Q: Which surface of the target does the binder cover?

A: The target is a sporulation protein from Oscillospiraceae, possibly just one domain of it. The binder, a nanobody, covers two stretches of strand and their adjoining loops, where nonpolar side chains lie beside accessible backbone. All structures and binding effects here are computed, and none has been tested experimentally.

Q: These are the starting sequences, each numbered sequentially.

Target: MNKRNKDGGGFLRDFDCRQPVIEFTGNRNAVIYGCKGVAEYGEDVIRVNTGSLIVSFFGKNLELKSLNTTTLEIGGFINDVQFTY

Nanobody: DVQLVESGGGSVQAGGSLRLSCAASGKTRSILRMGWFRQAPGKEREGVAAGLRRSSITYYADSVKGRFTVSLDNAENTVYLQMNSLKPEDTALYYCAAARNVYLPGGFFEGFDYWGQGTQVTVSS

The binder's Leu52 in CDR2 rests on the target's Tyr41 and Leu64. Its Leu104 in CDR3 touches Cys35, Lys36, Leu67 and Thr69, with a backbone hydrogen bond to Lys36. With Leu52→Phe and Leu104→Val, should we expect improvement?

A: No, expect no meaningful change, and the starting design stays. Both positions remain nonpolar, but the variant has no reliable pose, so its contacts cannot be interpreted.

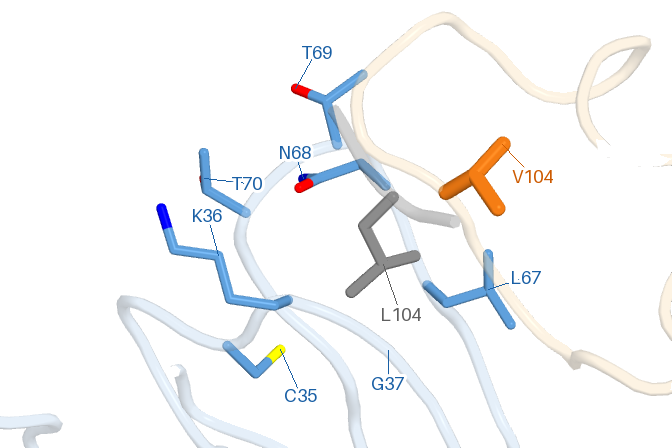
Leu104→Val overlaid on the earlier pose near the target's Lys36, Leu67 and Thr69, with the old side chain gray, the new one orange and target residues blue. Each close-up shows one of several predicted models, with close polar atoms joined by dashes; the description keeps to bonds found in a majority of the models.

Q: The binder's Val102 in CDR3 touches the target's Val38. Does Val102→Leu leave binding unchanged?

A: No, predicted binding rises sharply, making this the best design so far. Leu102 pairs its backbone with Val38 and reaches Leu67. The binder's Arg54 also gains a hydrogen bond to the Gly42 backbone, and its Tyr103 meets Lys36. The longer side chain may seat the loop better along the target's strand.

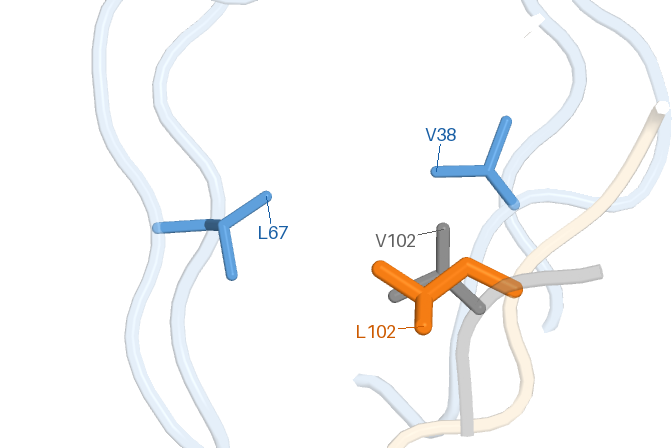
Val102→Leu beside the target's Val38 and Leu67.

Q: The binder's Tyr59 lies against the target's Leu67, while its Asn101 grazes Val38 and Ala39. Good or bad for binding: Tyr59→Pro with Asn101→Phe?

A: Bad, by prediction, so both are dropped. Phe101 settles on Ala39 and neighboring CDR3 leucines gain contacts, but Pro59 has no lasting contact. Proline might also disturb the binder's own strand, though neither mutation can be singled out.

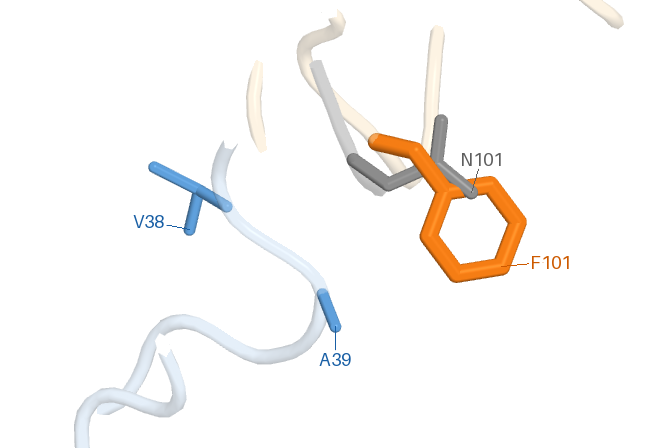
Asn101→Phe beside the target's Val38 and Ala39.

Q: The binder's Leu32 in CDR1 sits on the target's Val38 and Tyr41, and its Phe108 in CDR3 on Leu67. Should Leu32→Met with Phe108→Leu improve it?

A: Yes, improvement is expected, and both join the best design so far. Met32 keeps the same partners, while Leu108 only brushes Leu67. Flexible methionine may fit more comfortably, but the contacts show no obvious gain, and the credit belongs to the pair.

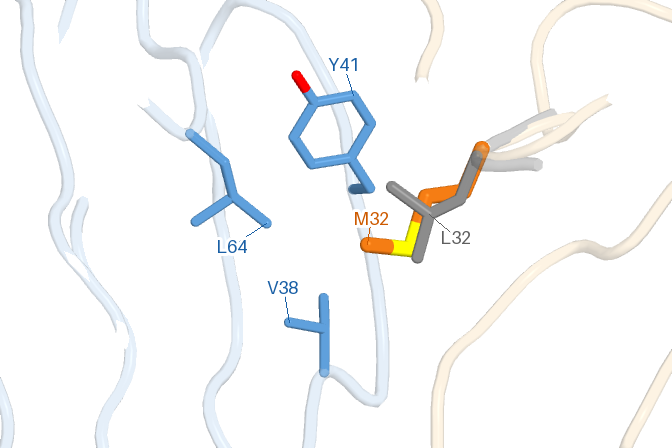
Leu32→Met near the target's Val38, Tyr41 and Leu64.

Q: The binder's Ser56 in CDR2 has no consistent target contact. Does Ser56→Pro leave binding unchanged?

A: Yes, essentially unchanged in the prediction, and it is not kept. Pro56 skims the target's Leu64 and Lys65, and the binder's Arg54 gains a backbone hydrogen bond to Tyr41. Position 56 seems too peripheral to matter much.

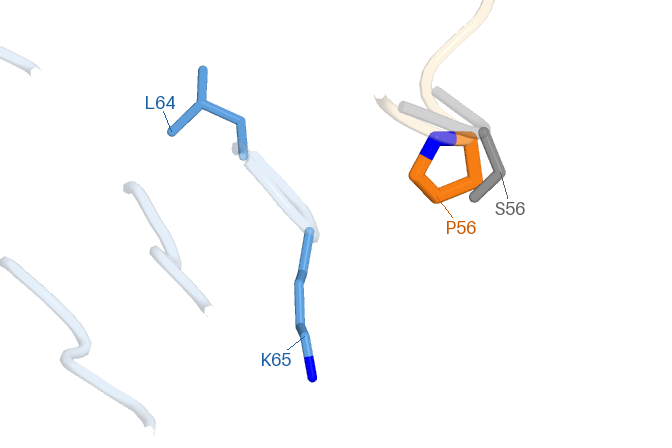
Ser56→Pro near the target's Leu64 and Lys65.

Q: The binder's Pro105 leans on the target's Lys36. Good or bad for binding: Pro105→Ser?

A: Very bad, as modelled, so proline stays. Ser105 still touches Lys36 and adds a backbone hydrogen bond to it. Despite other gains, though, the binder loses the bonds from Arg53 to Tyr41 and Arg54 to Gly42, along with Asn101's contact with Ala39. Proline's rigid ring probably holds CDR3 in a shape that suits the wider interface.

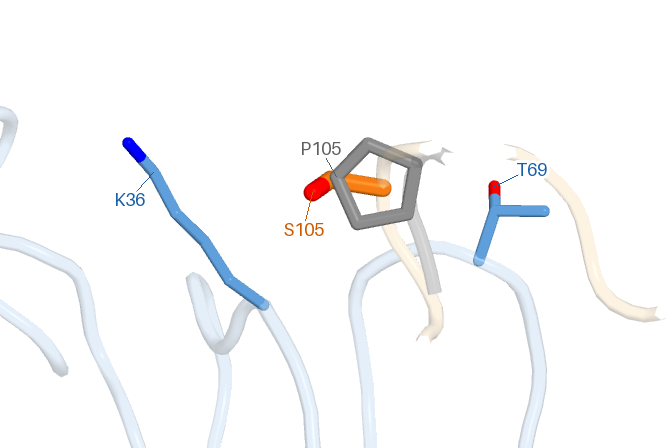
Pro105→Ser near the target's Lys36 and Thr69.

Q: The binder's Leu104 now lies against the target's Lys36, Gly37 and Thr69, still backbone-bonded to Lys36. If we introduce Leu104→Ser, should we expect improvement?

A: No, expect a steep decline, and leucine stays. No dependable pose emerges. Serine could in principle make the same backbone bond, so the likely loss is the nonpolar bulk covering this patch.

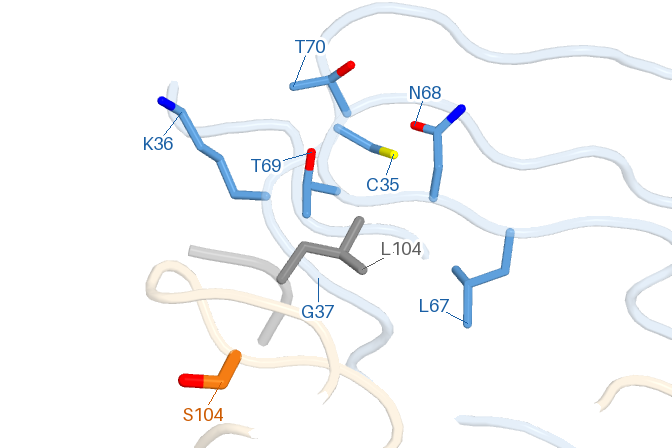
Leu104→Ser near the target's Lys36, Gly37 and Thr69.

Q: The binder's Met32 rests on the target's Val38 and Tyr41. Does Met32→Tyr leave binding unchanged?

A: No, predicted binding falls a long way, and the mutation is discarded. The pose is uncertain, but a rigid ring with a polar hydroxyl plausibly fits poorly where a flexible chain lies.

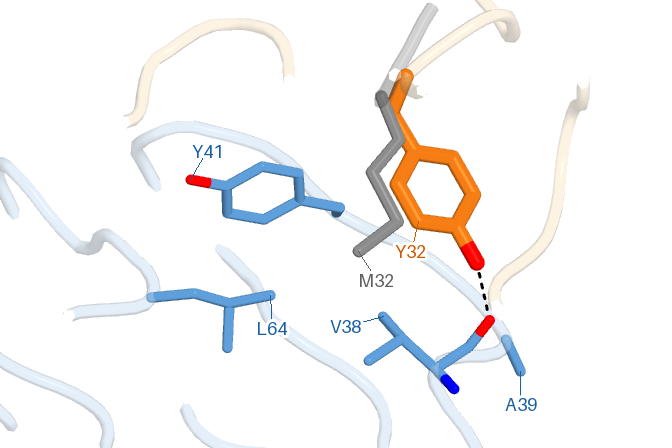
Met32→Tyr near the target's Val38, Tyr41 and Leu64.

Q: Met32 has those same partners, and the binder's Tyr103 touches the target's Lys36. Good or bad for binding: Met32→Phe with Tyr103→Phe?

A: Very bad, according to the prediction, and neither is kept. Phe32 adds Leu64 to its partners, and Phe103 stays on Lys36. The target's Leu67 loses the binder's Ile57 but gains Leu102 and Leu104. That shift may reflect poorer seating, though this variant alone cannot apportion blame.

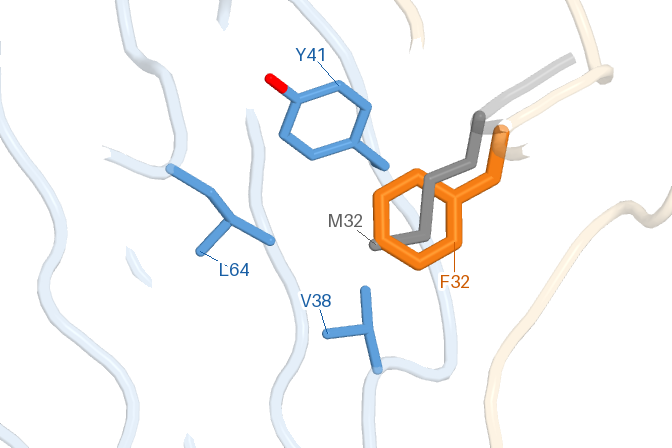
Met32→Phe near the target's Val38, Tyr41 and Leu64.

Q: The binder's Arg33 has no steady hold on the target, and its Asn101 touches Ala39. Should we expect improvement from Arg33→Ala with Asn101→Arg?

A: No, expect a large decline, so both are left behind. Ala33 makes no regular contact either, Arg101 only grazes Val38 and Ala39, and the binder's Tyr103 loses Lys36. A long, charged residue may suit that small nonpolar patch poorly, or Arg33 may support the binder's own loops.

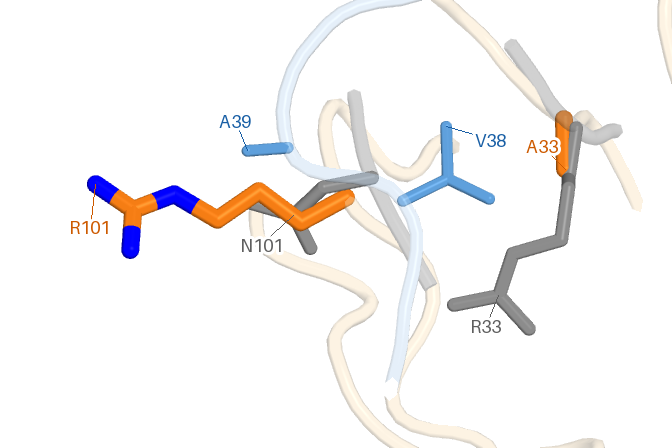
Asn101→Arg and Arg33→Ala, with the target's Val38 and Ala39.

Q: Does Met32→Phe alone, replacing the binder's methionine on the target's Val38 and Tyr41, leave binding unchanged?

A: No, predicted binding goes down, and methionine stays. Phe32 again touches Val38, Tyr41 and Leu64, so an extra contact need not mean a better fit. The drop is smaller than with Tyr103→Phe included, suggesting that the hydroxyl of the binder's Tyr103 contributes, although no hydrogen bond to the target explains why.

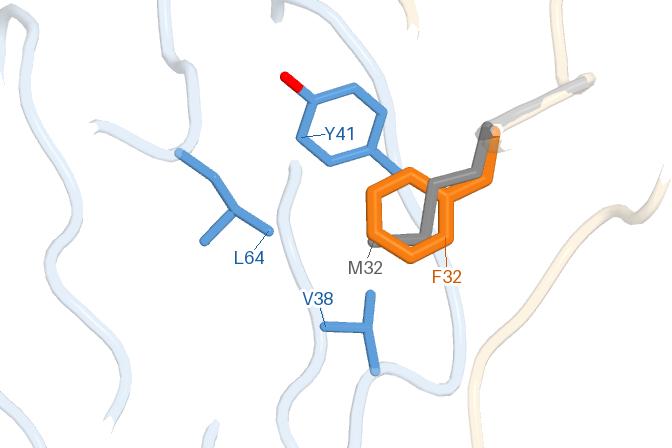
Met32→Phe beside the target's Val38, Tyr41 and Leu64.

Q: The binder's Ile57 spans the target's Leu64, Lys65, Ser66 and Leu67, while its Leu104 bonds to Lys36 and covers Gly37 and Thr69. Good or bad for binding: Ile57→Met with Leu104→Ile?

A: Very bad, as computed, and neither is carried forward. The variant has no trustworthy pose. Both mutations preserve nonpolar character, so shape probably matters at one or both sites.

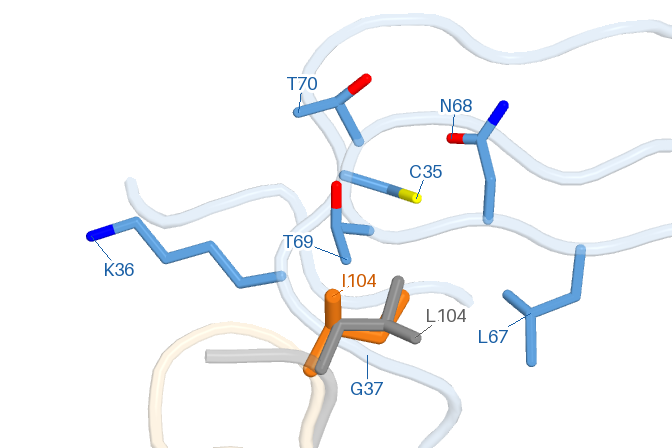
Leu104→Ile near the target's Lys36, Gly37 and Thr69.

Q: The binder's Leu52 now touches the target's Leu64. Its Arg54 lies along Tyr41, Gly42 and Glu43 and hydrogen-bonds to the backbones of Gly42 and Leu62. With Leu52→Ile and Arg54→Val, should we expect improvement?

A: No, expect a severe decline, and the pair is set aside. The pose is unresolved. Valine cannot reproduce arginine's reach or side-chain hydrogen bonds, a plausible cause that this variant does not isolate.

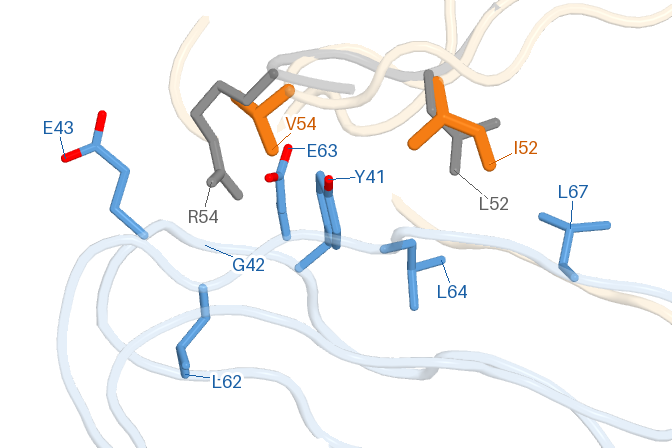
Arg54→Val and Leu52→Ile overlaid on the earlier pose near the target's Tyr41, Gly42, Glu43, Leu62 and Leu64.

Q: The binder's Arg53 makes a backbone hydrogen bond to the target's Tyr41. Does Arg53→Tyr leave binding unchanged?

A: No, predicted binding drops heavily, so arginine stays. Tyr53 retains the bond, while the binder's Asn101 loses Ala39 and its Leu104 gains Cys35. These small shifts do not explain so large a fall.

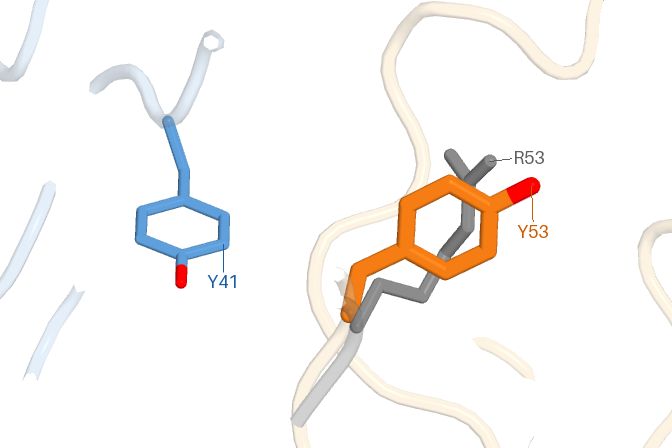
Arg53→Tyr beside the target's Tyr41.

Q: Good or bad for binding: Leu52→Ile alone, where the binder's leucine touches the target's Leu64?

A: Good, by prediction, and it becomes the best design so far. Ile52 touches both Tyr41 and Leu64, so branching nearer the backbone may help it bridge them. This also points to Arg54→Val as the likely problem in the earlier pair.

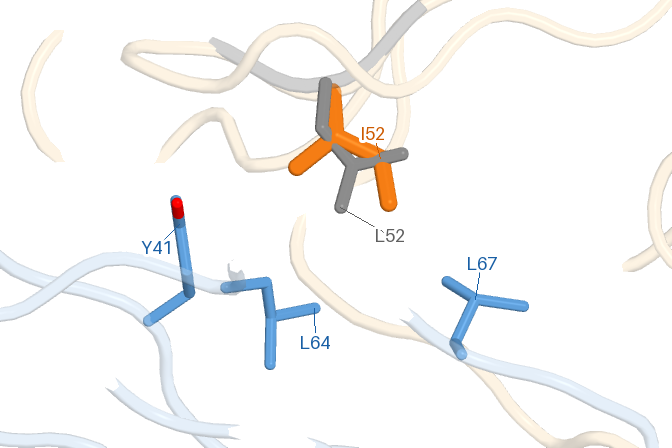
Leu52→Ile near the target's Tyr41, Leu64 and Leu67.

Q: The binder's Arg100 has no persistent target contact, and its Leu102 pairs backbones with the target's Val38. If we introduce Arg100→Ser and Leu102→Pro, should we expect improvement?

A: No, expect a major decline, and neither is adopted. No convincing pose is found. Proline lacks a backbone NH and restricts the chain, so it could disrupt the pairing with Val38, though losing Arg100 may also matter.

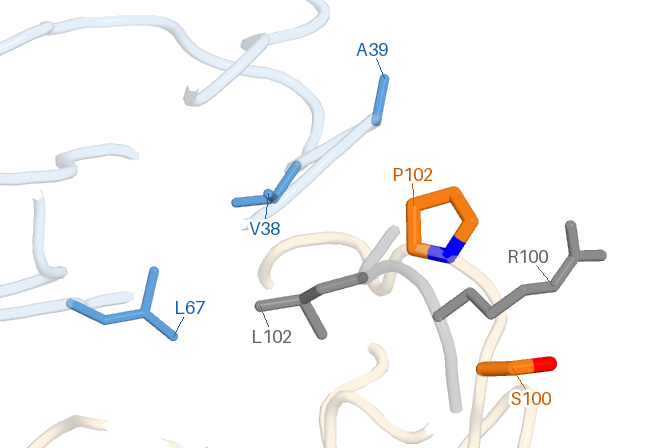
Leu102→Pro and Arg100→Ser, with the target's Val38, Ala39 and Leu67.

Q: Which design is best overall?

A: The one carrying Leu32→Met, Leu52→Ile, Val102→Leu and Phe108→Leu. Its interface is modelled with confidence, and it is predicted to bind far better than the starting design.

Final nanobody: DVQLVESGGGSVQAGGSLRLSCAASGKTRSIMRMGWFRQAPGKEREGVAAGIRRSSITYYADSVKGRFTVSLDNAENTVYLQMNSLKPEDTALYYCAAARNLYLPGGLFEGFDYWGQGTQVTVSS

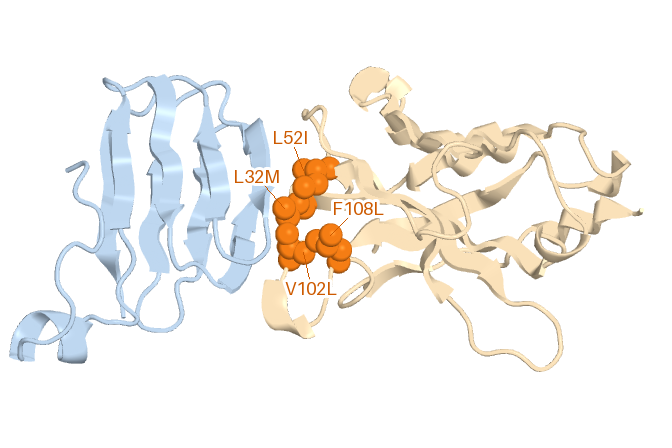
The final complex, with the target pale blue, the binder pale orange and side chains that differ from the start as orange spheres.

Q: What does this target want from a binder?

A: The predictions favor a CDR3 whose backbone pairs with the target's Val38 and Lys36, through the binder's Leu102 and Leu104, with Tyr103 and rigid Pro105 against Lys36. Over the target's Val38, Tyr41 and Leu64, they favor aliphatic side chains: methionine at binder position 32 and isoleucine at 52. In CDR2, they support keeping Ile57 along the target's Leu64 to Leu67, Arg53 beside Tyr41, and long, hydrogen-bonding Arg54 reaching the Gly42 and Leu62 backbones. The binder's Ser55 bonds to the Leu64 backbone but is never varied.

They disfavor aromatic rings at binder position 32, tyrosine at 53, and serine at 104 or 105. Valine at 54, proline at 59 or 102, and large residues at 101 are also suspect, though seen only in combinations. Throughout, the modelled fit of a side chain appears to matter more than how many neighbors it touches.